Side-chain replacements in a minibinder against a glutamate ligase domain

A glutamine on one of the target's helices stands out at this site, with the binder's helix and one of its strands both reaching toward it. The target is a glutamate ligase domain-containing protein from Actinomycetes, and its partner is a 63-residue minibinder. All structures and binding effects here come from computed models, not measurements.

Target: QFQLGDYPAPRTLGLSVPGRHWALTARAGLLAAGAGGADLDEIIQGLEGFGGVHRRFQFVGRENGVRVFDDYAHHPTEVRAVLGAAAALVEQEARDGARSRQGRVIVVFQPHLYSRTATFAAEFGAALSLADEVVVLDVYGAREKAMPGVNGALVAQAVTAPVHYQPDMSRVGRQVAGLALPGDVVITMGAGDVTMLGSQILDGLRARPQHGR

Starting binder: MKKIRVGGWEYDFEDGSLTFKPKNYPLKSKKEVEEWQKEKKEDREEIEKLVKEEKKKEKKKKQ

Backbone model:
Amino acid sequence: QFQLGDYPAPRTLGLSVPGRHWALTARAGLLAAGAGGADLDEIIQGLEGFGGVHRRFQFVGRENGVRVFDDYAHHPTEVRAVLGAAAALVEQEARDGARSRQGRVIVVFQPHLYSRTATFAAEFGAALSLADEVVVLDVYGAREKAMPGVNGALVAQAVTAPVHYQPDMSRVGRQVAGLALPGDVVITMGAGDVTMLGSQILDGLRARPQHGR
Amino acid sequence: MKKIRVGGWEYDFEDGSLTFKPKNYPLKSKKEVEEWQKEKKEDREEIEKLVKEEKKKEKKKKQ
Repeated sequence: QFQLGDYPAPRTLGLSVPGRHWALTARAGLLAAGAGGADLDEIIQGLEGFGGVHRRFQFVGRENGVRVFDDYAHHPTEVRAVLGAAAALVEQEARDGARSRQGRVIVVFQPHLYSRTATFAAEFGAALSLADEVVVLDVYGAREKAMPGVNGALVAQAVTAPVHYQPDMSRVGRQVAGLALPGDVVITMGAGDVTMLGSQILDGLRARPQHGR
Repeated sequence: MKKIRVGGWEYDFEDGSLTFKPKNYPLKSKKEVEEWQKEKKEDREEIEKLVKEEKKKEKKKKQ
């Protein structure tokens, strides 16, 4: 590119990023969380704990160009941080020319506990809206009694991205396989049995030559 | 292959899922966002009611 040689390079931000994934992940997470109004110090501390031994953003497998991850996030701040990191990943890959199209982030979120769902439905919706496609499952109640009007549709109500409320766990793998396209990142998210769906999703991707429509 | 639609909501009886696709209308003020959320909630309650009624009709057909 001839124009690049003629530009004076007045640097404004100091040093170029050395190429570590943590630096890119932290920057993208800060931008996404800032748009959501979160405290930057809390975001930084959450990102610094990301990827430890707690099965955070854990790779499960890849099929037909779709990557599946699993994360224990079950509080809106954690959901926001994980989805911000996923968004940064696919954005960086597009900038690096690694893919002909930018991948999307598809989240499969299981709300954990009826009481938490009722308290944080709006905040969950805002955090989940960082994804490109959102699948919300029924609430994992653990030992709590069901609360009238509190189910995954309450969370889906608060999402501003395309959202699917799927209360039937046996349908999730097929549904996600029908949504996903090569280059996409799928994240199963929650503290309940949603973690078991990663293999179901991979099976769905493997078994069907789906076009993701 | 039966589906019901109310506002931006769609229910698919074959897969048992409820889907929302956002409108492309720009929402400029906090009041407009609140009104949009109220409409979205009312539409969800209506589509859920219609889904229940349709499921009752299907049960009666089976006797």

That glutamine is Q157. Throughout, residues numbered above 100 are the target's and the rest are the binder's. At the start, W9, Q37, K40, K41 and R44 surround Q157, while L18 and F20 in the binder's third strand pair backbone to backbone with Y165 and V163.

Once D15L is introduced, the binder is predicted to bind much more tightly. This loop residue keeps its backbone hydrogen bond to Q166, adds one to R171 and now rests against R174, while neighbouring E14 gains a salt bridge to R174. Leucine probably suits the arginine's hydrocarbon stem, leaving the charged tip to E14. This mutant becomes the working design.

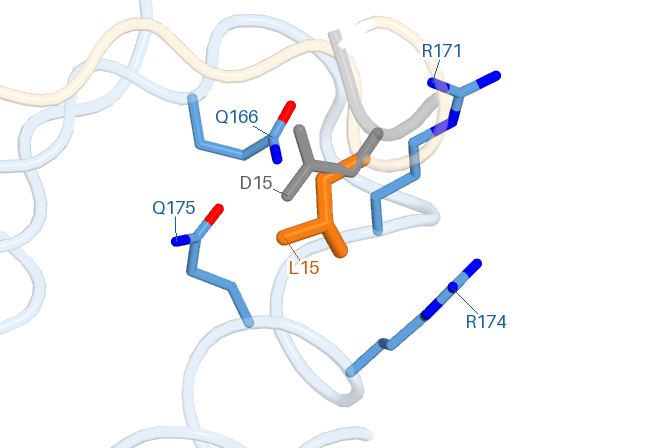
D15L beside Q166, R171, R174 and Q175, with the old side chain gray, the new one orange and target residues blue. Throughout, dashed lines are the polar contacts of just the one model drawn; the discussion ignores those that don't recur across predictions.

If the binder takes on T19S+Q37M, its engagement will likely stay about the same. Serine reproduces threonine's contacts with H164. On the helix, methionine gives up a side-chain hydrogen bond to Q157 and touches A158, perhaps an even trade. Neither replacement is kept.

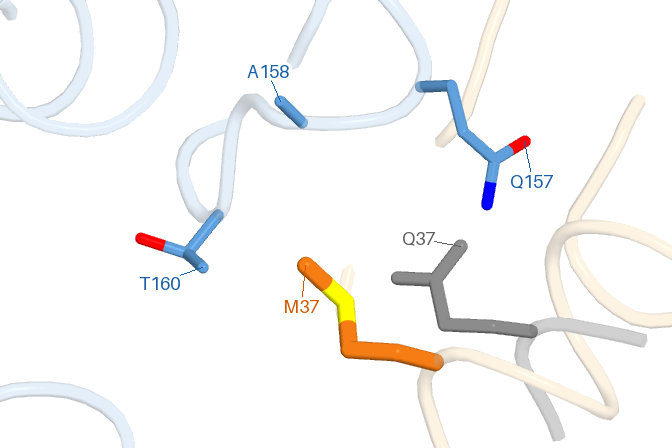
Q37M with target residues Q157, A158 and T160.

Predicted binding deteriorates after W9M+F13E+E14D, so the mutant is dropped. Methionine in the second strand loses tryptophan's contact with Q157, while position 13 only grazes R171 either way and D14 retains the salt bridge. Q37's backbone bond to Q157 and P22's packing against A161 and P162 also disappear. Thinner coverage of Q157 is one plausible cause.

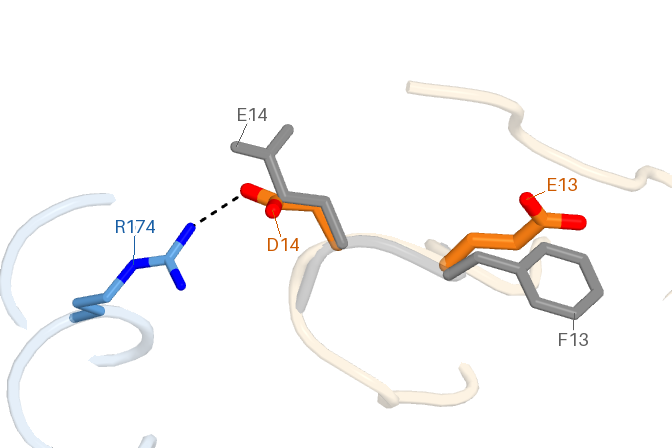
E14D and F13E near target R174.

The L15W+K41S change is computed to hurt binding badly and is discarded. L15 had been lying against R174, and K41 only brushing Q157. The mutant cannot be placed reliably on the target, so crowding by tryptophan is only a guess.

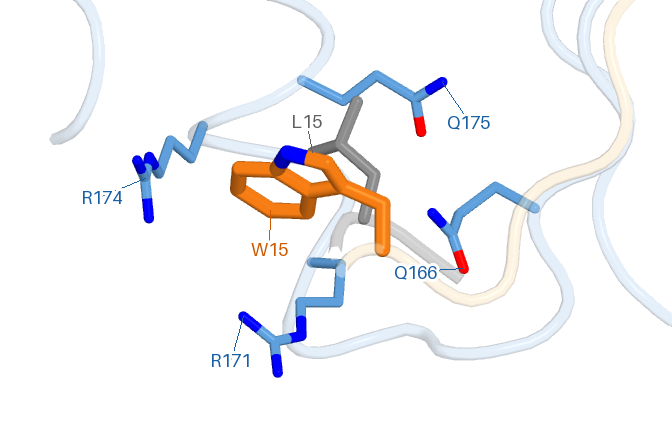
L15W with target residues Q166, R171, R174 and Q175.

Engineered into the working design, L15Y+L18W+F20Y greatly loosens modelled binding. All three positions keep their backbone bonds, Y15 reaches Q175 and W18 leans on Y165, but W9 comes off Q157 and R44 off A153. The larger rings may gain local contact at the expense of fit elsewhere. None is retained.

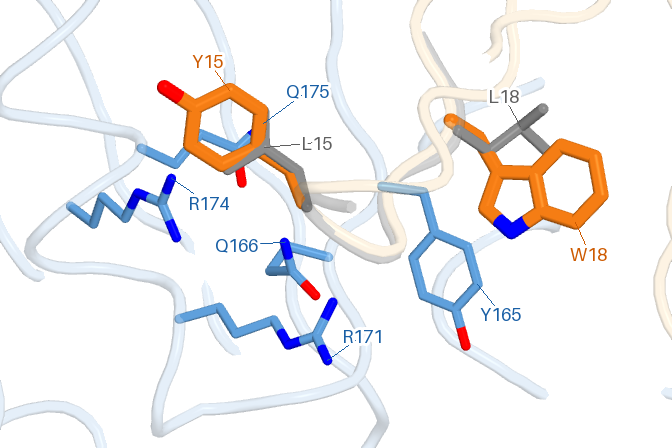
L15Y and L18W among target Y165, Q166, R171, R174 and Q175.

E14L+L18Q+R44Q leaves a far weaker predicted binder, which is set aside. No dependable bound arrangement emerges. The replacements remove the charge that pairs with R174, make a strand position polar and shorten the helix residue that reaches A153 and Q157, and any of these could matter.

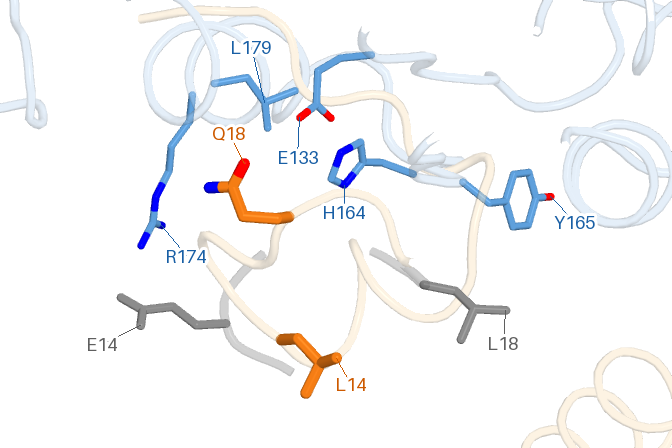
L18Q and E14L laid onto the earlier design's pose, near target E133, H164, Y165, R174 and L179.

With K56E introduced, the binder is expected to be neither tighter nor weaker. This helix position makes no lasting target contact with either charge, which probably explains the indifference. The working design keeps lysine.

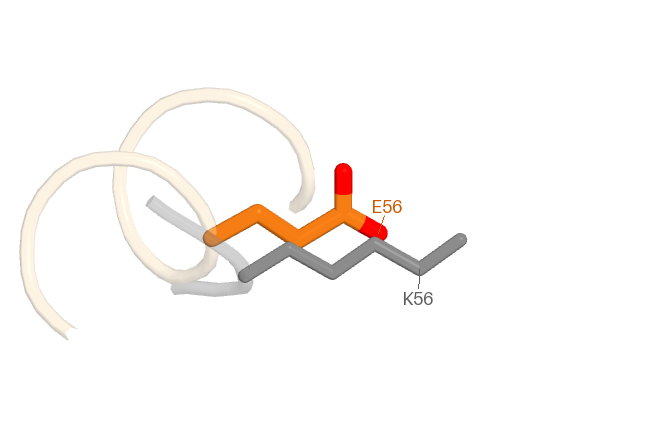
K56E, with no target residue close enough to draw.

If the binder takes on V33F+K41L, its engagement will likely be enhanced. Both sit on the helix. Leucine settles against Q157, which lysine hardly reached, and phenylalanine skims T160, where valine had no steady contact. Q37 and K40 also gain hydrogen bonds to the backbone of Q157 and A156, respectively, suggesting a better-seated helix. Both replacements join the working design.

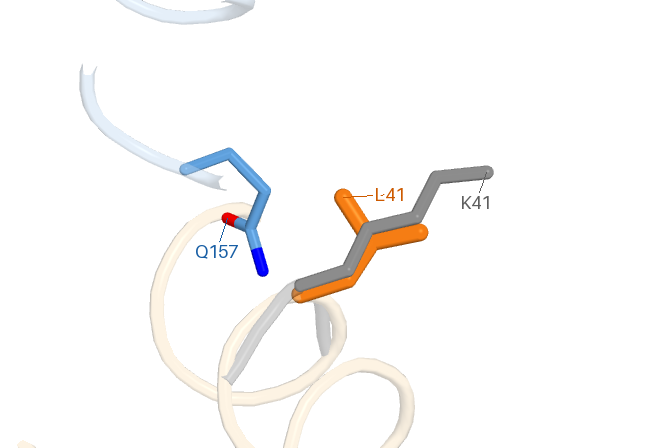
K41L beside target Q157, with the old binder laid onto the new pose.

Modelled binding deteriorates sharply after S17P+F20L+L27K, and the mutant is rejected. Its placement is too uncertain to read contacts. Proline removes the hydroxyl that bonded to Q175 and could distort the pairing strand, though F20L alters that strand too. Loop residue L27 had no stable hold on the target.

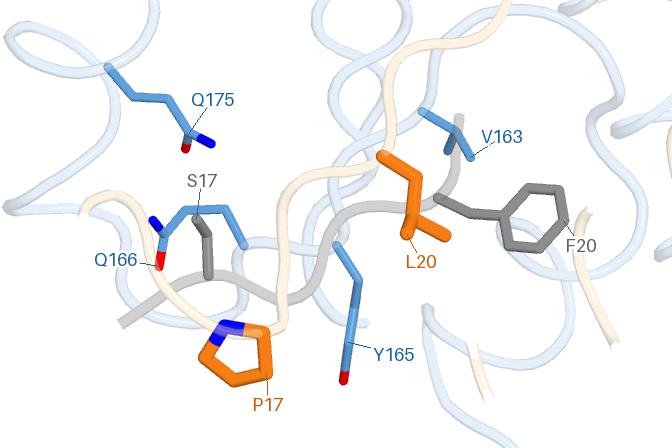
F20L and S17P with target V163, Y165, Q166 and Q175.

The L41W change is predicted to hurt binding severely. Tryptophan still lies against Q157, but Q37, a helical turn away, loses all its hydrogen bonds to that residue, including the one from its own backbone. The bulky ring seems to disturb how the helix meets the target, so leucine stays.

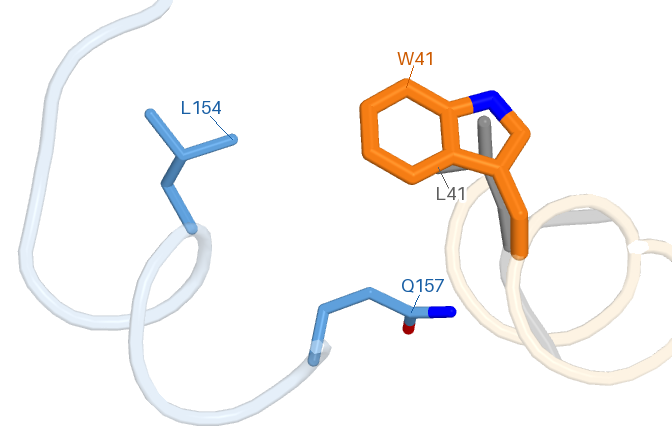
L41W near target L154 and Q157.

Built into the working design, E14W+L15Y+L41Y loosens computed binding by a wide margin and is not kept. W14 lies against R174 but cannot form the salt bridge, while both tyrosines retain the leucines' contacts. Lost charge pairing and excess bulk are both reasonable suspects.

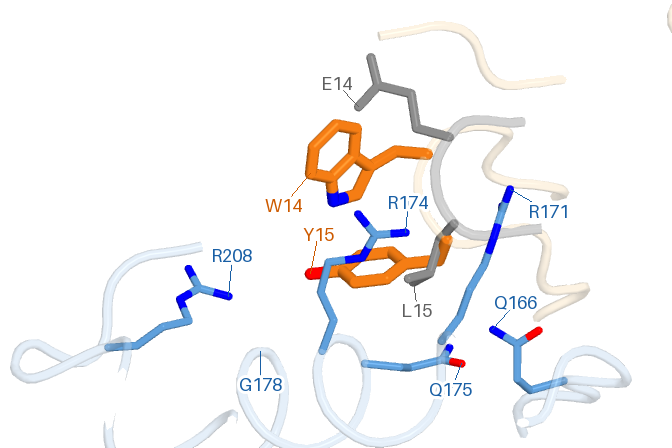
L15Y and E14W with target Q166, R171, R174, Q175, G178 and R208.

T19S alone leaves an about equally good binder in the prediction. Serine touches H164 and hydrogen-bonds to it as threonine does, so the methyl group appears dispensable. The working design is unchanged.

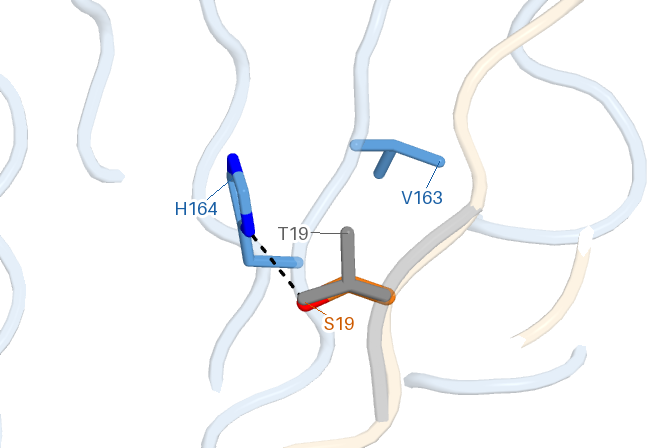
T19S beside target V163 and H164.

Once L18F+N24S is introduced, the binder is expected to become much weaker. Phenylalanine adds packing against Y165 and P167, but the binder shifts, L15 loses its bond to R171 and P22 leaves A161 and P162. Loop position 24 has no steady contact before or after, which points tentatively to the ring at 18. The pair is dropped.

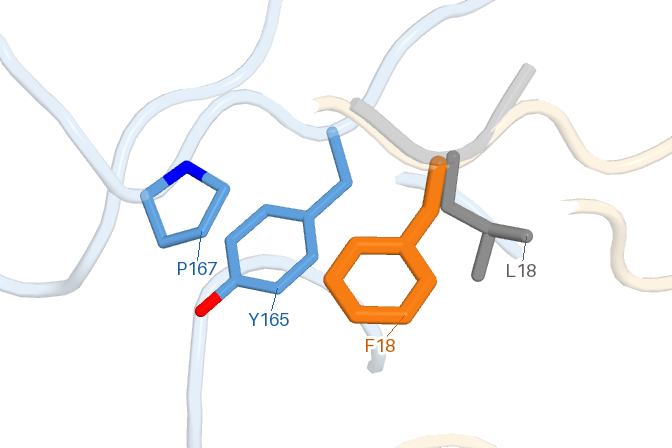
L18F with target Y165 and P167.

If the binder takes on L18Q+K40Q, its engagement will likely be greatly impaired. K40 had been hydrogen-bonding to the backbone of A156, Q157 and V159, and a shorter, neutral glutamine may be a poor substitute. With no trustworthy model of the complex, that cannot be separated from making position 18 polar. Neither is carried forward.

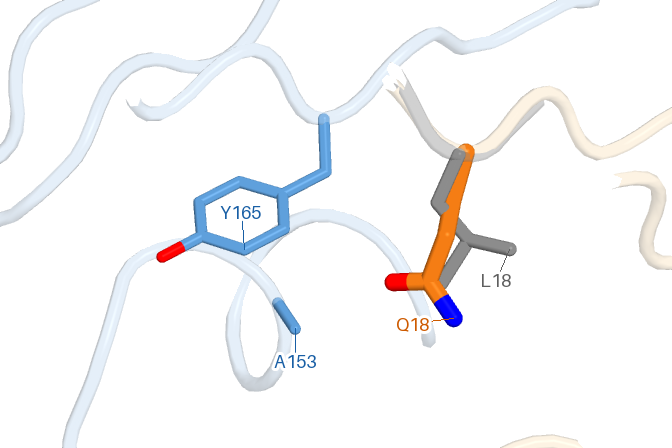
L18Q near target A153 and Y165.

Predicted binding improves after T19S+Y25V+Q37L. Loop residue V25 now packs against T160, which tyrosine did not, and P22 reaches T160 too. L37 gives up glutamine's side-chain bonds but keeps the backbone bond to Q157, and S19 still holds H164. Since T19S was neutral alone, the gain probably comes from one or both of the others, perhaps through nonpolar contact around T160. All three are adopted.

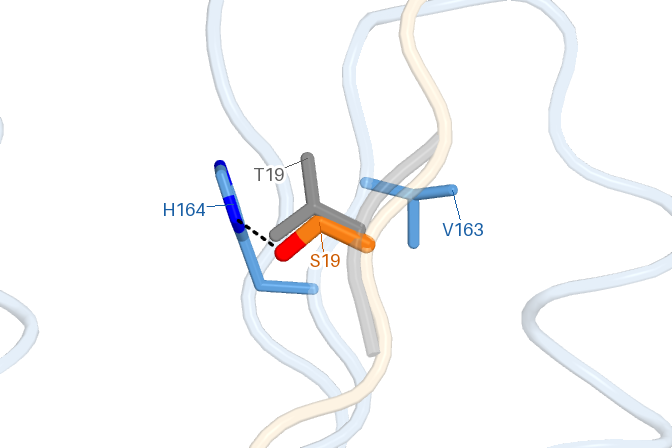
T19S with target residues V163 and H164.

The E48G change hurts modelled binding greatly and is discarded. Glutamate only grazes A153, yet with glycine, which has no steady contact, the binder moves. V25 leaves T160, L37 loses its bond to Q157 and K40 its bond to A156. Glycine favors helices poorly, so a less stable helix is a likely explanation.

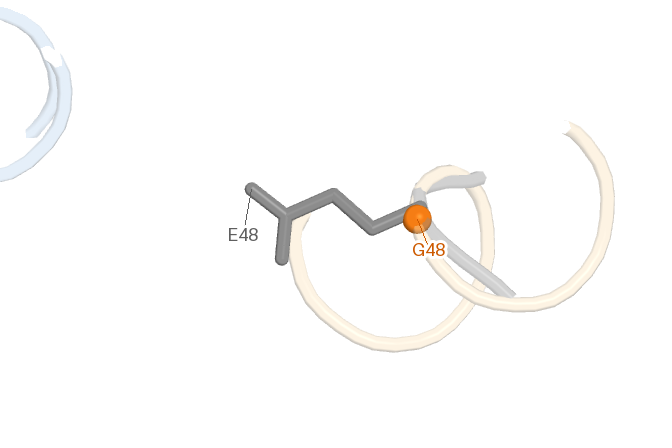
E48G, with the old binder laid onto the new pose and no target residue close enough to draw.

The best design overall is D15L+T19S+Y25V+V33F+Q37L+K41L. It is predicted to bind far better than the start, and its interface is modelled with confidence.

Final binder: MKKIRVGGWEYDFELGSLSFKPKNVPLKSKKEFEEWLKEKLEDREEIEKLVKEEKKKEKKKKQ

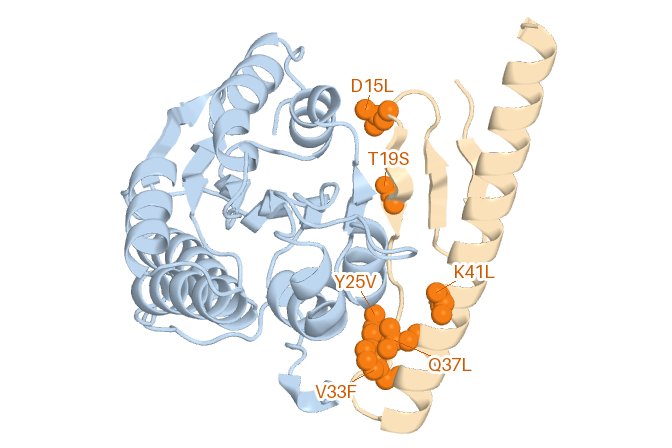
The whole final complex, with the target pale blue, the binder pale orange and side chains that differ from the start as orange spheres.

For this target, the predictions favor a binder strand paired with V163 and Y165 through F20 and L18, with serine or threonine at 19 for H164 and S17 bonding to Q175. In the preceding loop they favor an acidic residue at 14 to pair with R174, beside leucine at 15, the clearest single gain. Around Q157 they favor an intact helix with leucine at 41, a backbone hydrogen bond from 37 and the long donors K40 and R44. The side chain at 37 can be nonpolar, and P22, V25, F33 and W36 provide nonpolar cover for T160.

The predictions argue most directly against tryptophan at 41 and glycine at 48. Large aromatics at 14, 15 or 18, glutamine at 18, proline at 17 and giving up W9, K40 or R44 also look unfavorable, though each appears only in combined mutants. Moderate nonpolar side chains that preserve the backbone hydrogen bonds tend to fare better than bigger ones that merely add contact.